# Sequence changes in a minibinder for a DinB-like protein

The target is a DinB-like domain-containing protein from Bacteroidota.

Target sequence: MVKKDGSLIEQLKTSLERTKNLINSLSSEQLDYRYEKNKWSIKEVLVHIIDDERIDGYRALSFARNDKTNFPGFEQDDYNLNSDTSERTIESIMEEYEALRLSTIALFNGLSEKSLKRIGIANGNKASARALGYHILGHDLHHIKIIEDLYLKR

Starting binder sequence: MQHILLLNLPKGEIEVFLDLYKKGGFFFADMIRIHPKTGKLRLINREKFKDQDDLVERVEEIIDMFNQ

All structures and effects on binding described here are computed, not measured.

## Round 1: I44V

The starting binder is the first parent sequence. What happens when I44V removes a methyl group from its fourth strand?

Result: Predicted affinity is about the same, and the parent sequence is kept. Neither isoleucine nor valine makes lasting contact with the target here. Both are β-branched and suit a strand, which may be why the exchange is tolerated.

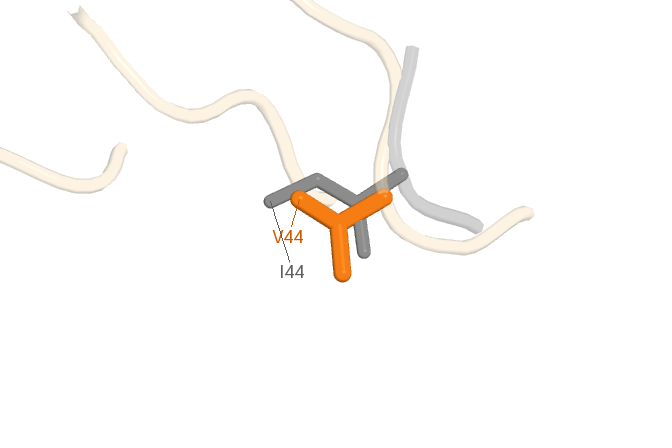
Binder mutation I44V, with the old side chain gray and the new one orange; target residues, blue in close-ups, are too distant to appear here. Dashes in these pictures mark polar contacts in a single prediction; some don't hold up in repeat predictions, and the text doesn't count them.

## Round 2: E60D

E60D shortens an acidic side chain on the binder's helix. How does the variant compare with its parent?

Result: Predicted affinity is lower, so E60 stays. The glutamate forms a hydrogen bond with target S128, plus a salt bridge and a backbone hydrogen bond with target R130. Aspartate keeps the links to R130 but loses S128, suggesting that reach matters as well as charge.

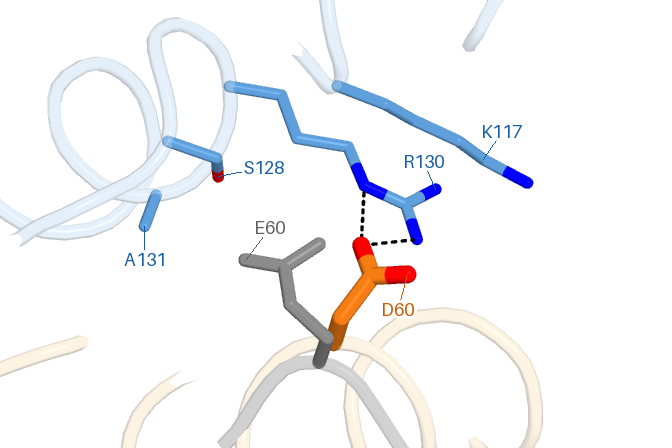
Binder mutation E60D beside target K117, S128, R130 and A131.

## Round 3: I63E

What follows when I63E replaces a hydrophobic residue on the binder's helix with a charged one?

Result: The mutation is predicted to be very harmful and is dropped. Binder I63 rests against target R130, A131 and Y134, whereas the glutamate variant has no reliable modelled placement. Although an arginine is nearby, this spot probably calls for nonpolar packing, and a carboxylate would be costly to shield from water.

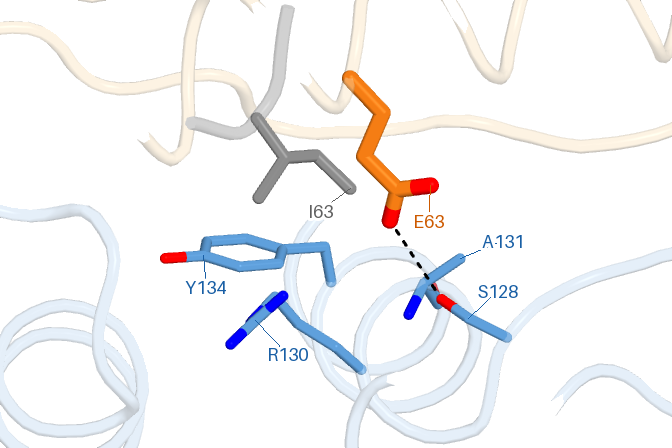
Binder mutation I63E with target S128, R130, A131 and Y134.

## Round 4: Q52E

Q52E turns an amide on the binder's helix into an acid of similar size. What is the expected effect?

Result: Predicted affinity is lower, and Q52 is retained. Glutamine hydrogen-bonds to the backbone of target G124 and K126 and lies against K126. Glutamate preserves the K126 contacts but loses the bond to G124. A likely reason is that an amide can donate a hydrogen bond to a backbone carbonyl, while a carboxylate cannot.

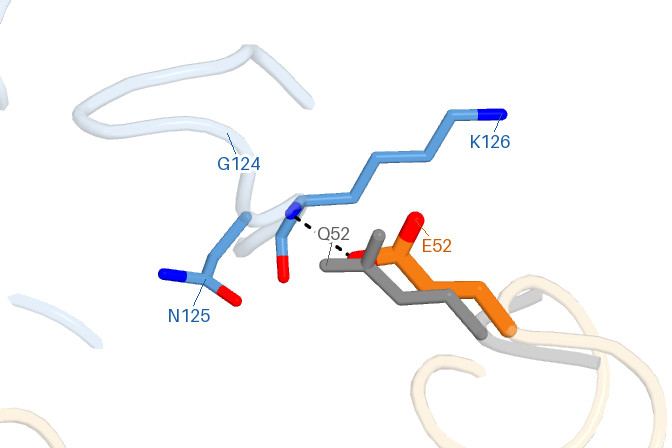
Binder mutation Q52E near target G124, N125 and K126.

## Round 5: I34W

How does the design respond when I34W puts a large aromatic ring on the binder's third strand?

Result: The change is predicted to be harmless but no improvement, so the parent sequence stands. Tryptophan leans on target K145, as isoleucine does, and binder E15 gains a salt bridge to that lysine. Neither the larger ring nor the added charge pair yields a net predicted benefit.

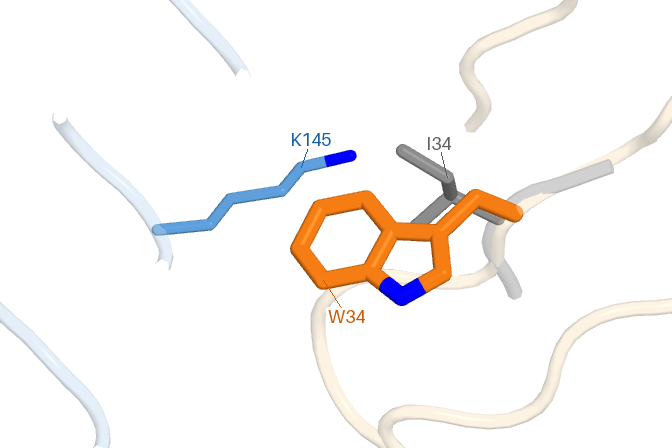
Binder mutation I34W next to target K145.

## Round 6: L5A

L5A trims a leucine on the binder's first strand to a methyl group. Which way, if any, does predicted affinity move?

Result: Predicted affinity is higher, and this variant becomes the parent sequence. Binder L5 makes a backbone-to-backbone hydrogen bond with target Y134 and touches target L137. With alanine, the binder shifts and position 5 meets target H135 instead. Binder I4 now contacts target N125, while binder L6 gains a backbone hydrogen bond to target H135 and lies against target H142. The small side chain seems to let the strand settle differently, so the benefit may come largely through its neighbours.

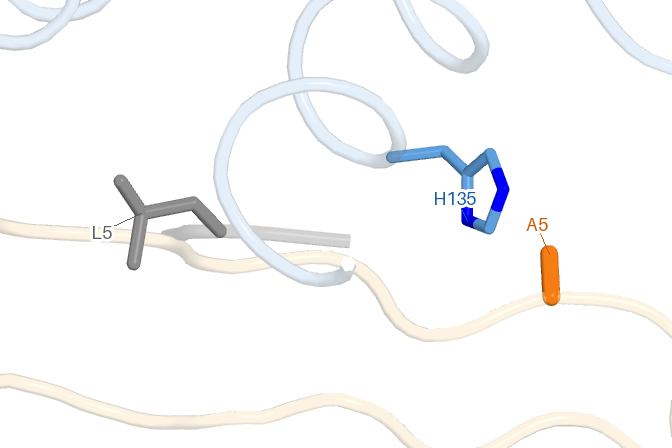
Binder mutation L5A beside target H135, with the old binder superimposed on the new pose.

## Round 7: V56D

With L5A in place, what does V56D do by introducing an acid on the binder's helix?

Result: Predicted affinity is far lower, and V56 stays. Valine nestles against target I119 and K126, but with aspartate no dependable bound arrangement emerges. Isoleucine and the hydrocarbon stem of lysine plausibly form a greasy patch that suits a short, charged group poorly.

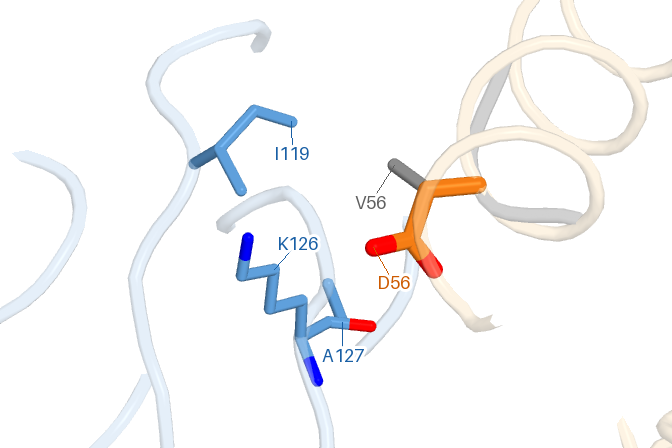
Binder mutation V56D overlaid on the earlier design's pose, with target I119, K126 and A127.

## Round 8: I44V

How does I44V, on the binder's fourth strand, fare in a parent that carries L5A?

Result: This time it is predicted to be helpful, and the parent sequence now carries both L5A and I44V. Position 44 still has no persistent contact with the target, so the contacts do not explain the gain. Comparison with round 1 shows that the same mutation can rank differently in different backgrounds.

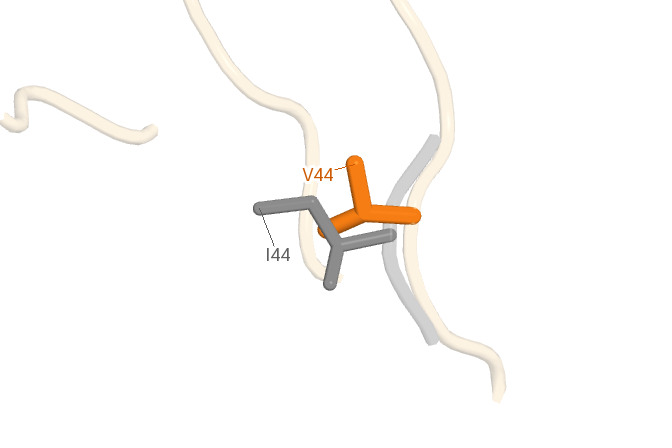
Binder mutation I44V, with no target residue near enough to be shown.

## Round 9: F17W

F17W enlarges an aromatic side chain on the binder's second strand. What is the consequence?

Result: The mutation is predicted to be harmful and is not kept. Phenylalanine touches target G138, L141 and K145, and tryptophan gives up K145. Binder L6 also loses target G138, binder L7 loses target A131, and binder G39 loses its backbone hydrogen bond to target K145. New contacts from binder N8 to target L141, and from binder P10 to target Y134 and L137, do not compensate. The bulkier ring appears to disturb the surrounding fit.

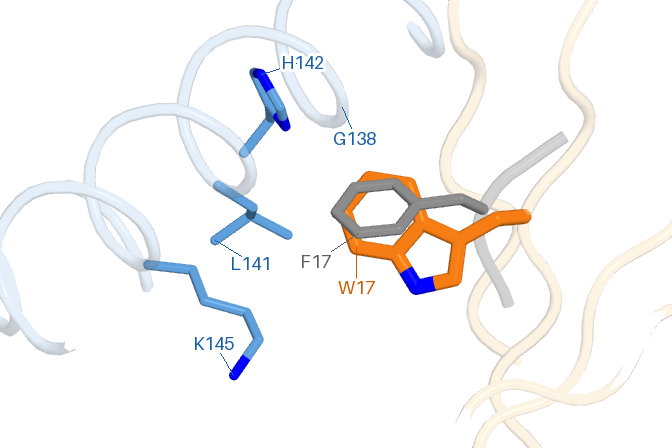
Binder mutation F17W among target G138, L141, H142 and K145.

## Round 10: L7V

What happens when L7V places a shorter, β-branched residue in the binder's first strand?

Result: Predicted affinity is lower, so L7 remains. Leucine spans target A131 and Y134, while valine reaches only Y134. Binder L9 also parts from target Y134, and binder F17 from target G138 and L141. Valine generally favors strands, but leucine's length probably helps seat this region against the target's helical surface.

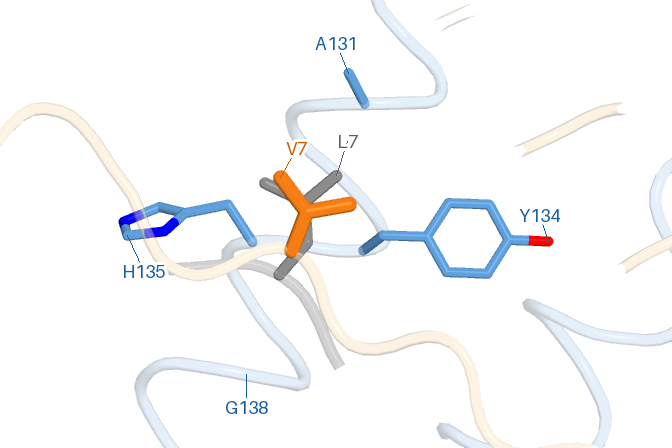
Binder mutation L7V with target A131, Y134, H135 and G138.

## Round 11: D53E

D53E lengthens an acidic side chain on the binder's helix. Does the prediction change?

Result: Predicted affinity is essentially unchanged, and so the parent sequence stays. Either acid forms a salt bridge with target K126. The flexible lysine can presumably accommodate both lengths, in contrast to the more exacting site around binder E60.

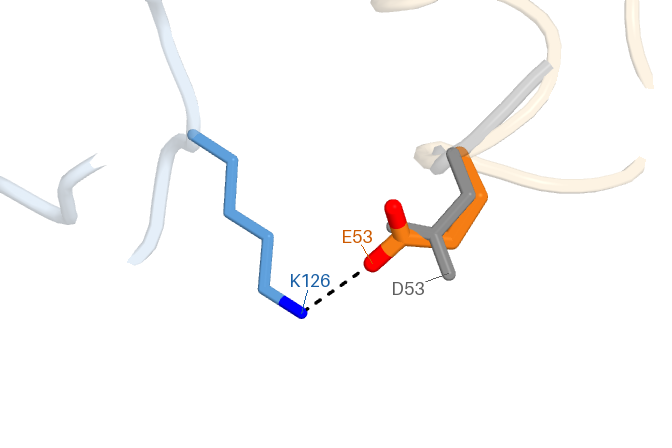
Binder mutation D53E beside target K126.

## Round 12: A5Q

How does the binder fare when A5Q gives its first strand a longer, polar side chain?

Result: The substitution is predicted to be harmful, and alanine is kept. Glutamine still touches target H135. Binder N8 gains contact with target L141, and binder P10 a backbone hydrogen bond to target S7. However, binder L6 loses target G138, and binder F17 and G39 lose their links to target K145. Since leucine and glutamine each rank below alanine, small size is the likely advantage here.

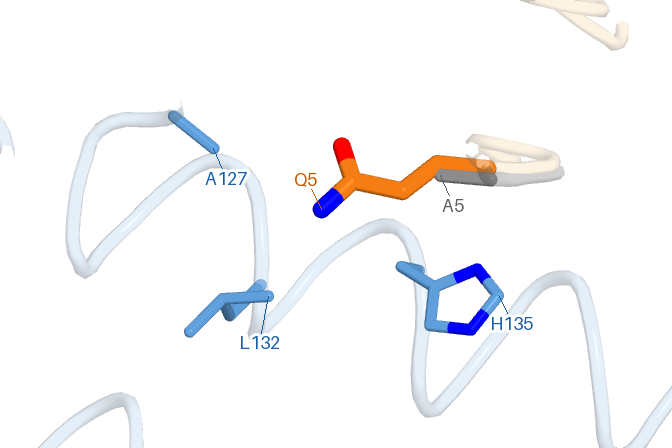
Binder mutation A5Q near target A127, L132 and H135.

## Round 13: E60Y

E60Y exchanges an acid on the binder's helix for an aromatic residue. What is the outcome?

Result: Predicted affinity is much lower, and the variant is set aside. The bonds from binder E60 to target S128 and R130 disappear, and the binder moves, with tyrosine lying against target H139 and H142. Binder I4 loses target N125, and binder L6 loses its links to target H135 and G138. This suggests that the glutamate helps position the whole binder.

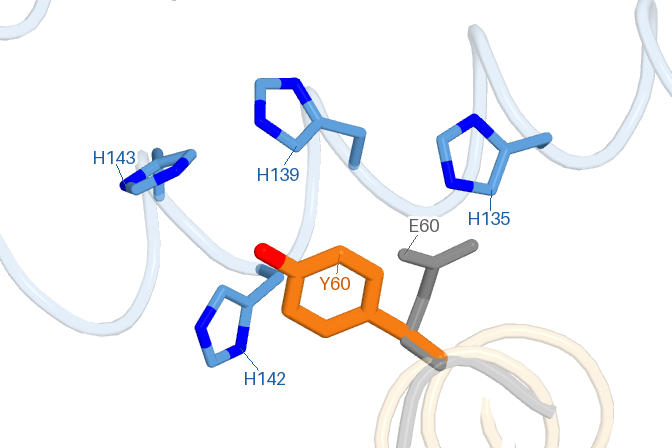
Binder mutation E60Y with target H135, H139, H142 and H143, the old binder superimposed on the new pose.

## Round 14: E60R

What does E60R do by reversing the charge at the same helix position?

Result: It is predicted to be very harmful, so E60 is retained. The parent's bonds to target S128 and R130 give way to a complex that cannot be modelled with confidence. Repulsion from R130 may contribute. Taken together, the aspartate, tyrosine and arginine variants point to a need for both negative charge and glutamate's length.

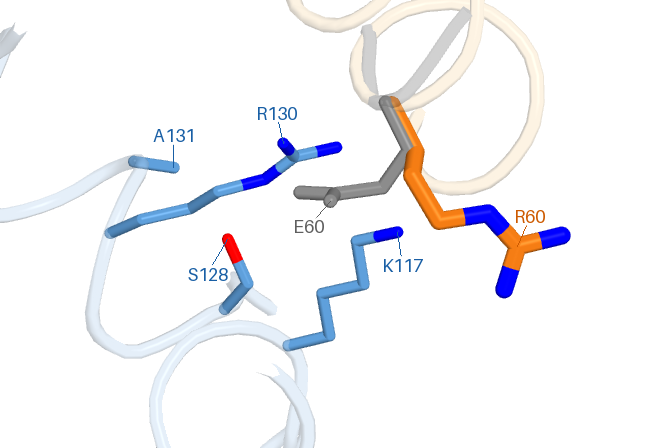
Binder mutation E60R overlaid on the earlier design's pose, with target K117, S128, R130 and A131.

## Round 15: N8F

N8F swaps a small amide for a hydrophobic ring on the binder's first strand. How does it compare?

Result: The mutation is predicted to be neutral and is not carried forward. Both residues make a backbone-to-backbone hydrogen bond with target Y134 and touch target L137, the role binder L5 has in the starting design. Phenylalanine also reaches target L141, without evident benefit. A main-chain bond needs no particular side chain, which may explain the tolerance.

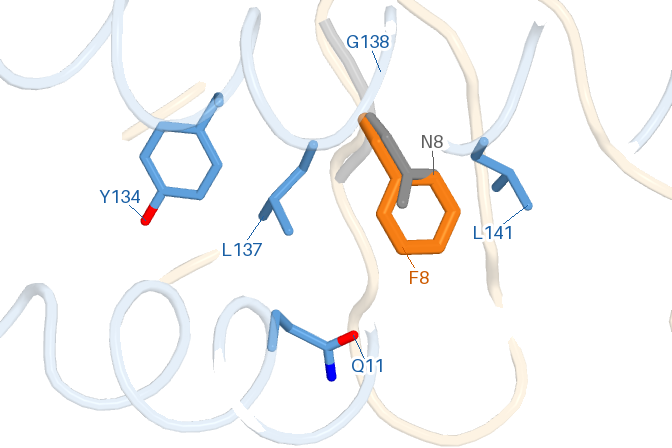
Binder mutation N8F among target Q11, Y134, L137, G138 and L141.

## Round 16: G12Y

What is the effect of G12Y, which replaces a glycine in a binder loop with tyrosine?

Result: Predicted affinity is lower, and glycine stays. Binder G12 only grazes target K4, whereas tyrosine rests against it, so the contacts alone do not account for the decline. The loop may need a backbone shape that glycine adopts more easily.

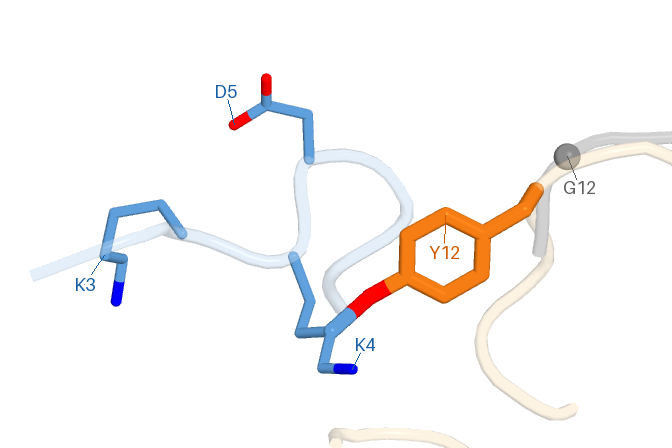
Binder mutation G12Y near target K3, K4 and D5.

## The overall best design

The best design carries L5A and I44V, and its predicted affinity is far higher than that of the starting binder. Its interface is modelled with confidence.

Final binder sequence: MQHIALLNLPKGEIEVFLDLYKKGGFFFADMIRIHPKTGKLRLVNREKFKDQDDLVERVEEIIDMFNQ

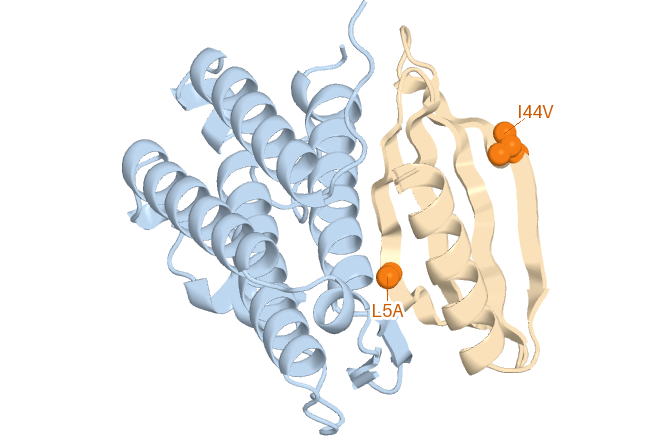
The final complex, with the target pale blue, the binder pale orange and the side chains changed by L5A and I44V as orange spheres.

## What this target wants from a binder

On the binder's helix, the predictions favor glutamate at 60 for target S128 and R130, and glutamine at 52 for the backbone of target G124 and K126. They favor nonpolar residues at 56, against target I119 and K126, and at 63, against target R130, A131 and Y134. Either acid serves at 53. Binder D64 and N67 bond to target R130 and Y134 respectively, though neither is varied.

On the binder's strands, the predictions favor a small alanine at 5, leucine at 7 and phenylalanine at 17, fitted against the target's helical surface from A131 to K145. Backbone hydrogen bonds involving binder L6, N8 and G39 accompany that packing. Valine is preferred at 44 once A5 is present, and glycine at loop position 12, for reasons the contacts leave open.

The changes to avoid most, by these predictions, are acids at binder positions 56 and 63, and tyrosine or arginine at 60. Larger aromatic residues bring no predicted gain at 8 or 34 and lower predicted affinity at 12 and 17, so added bulk appears to be no substitute for fit.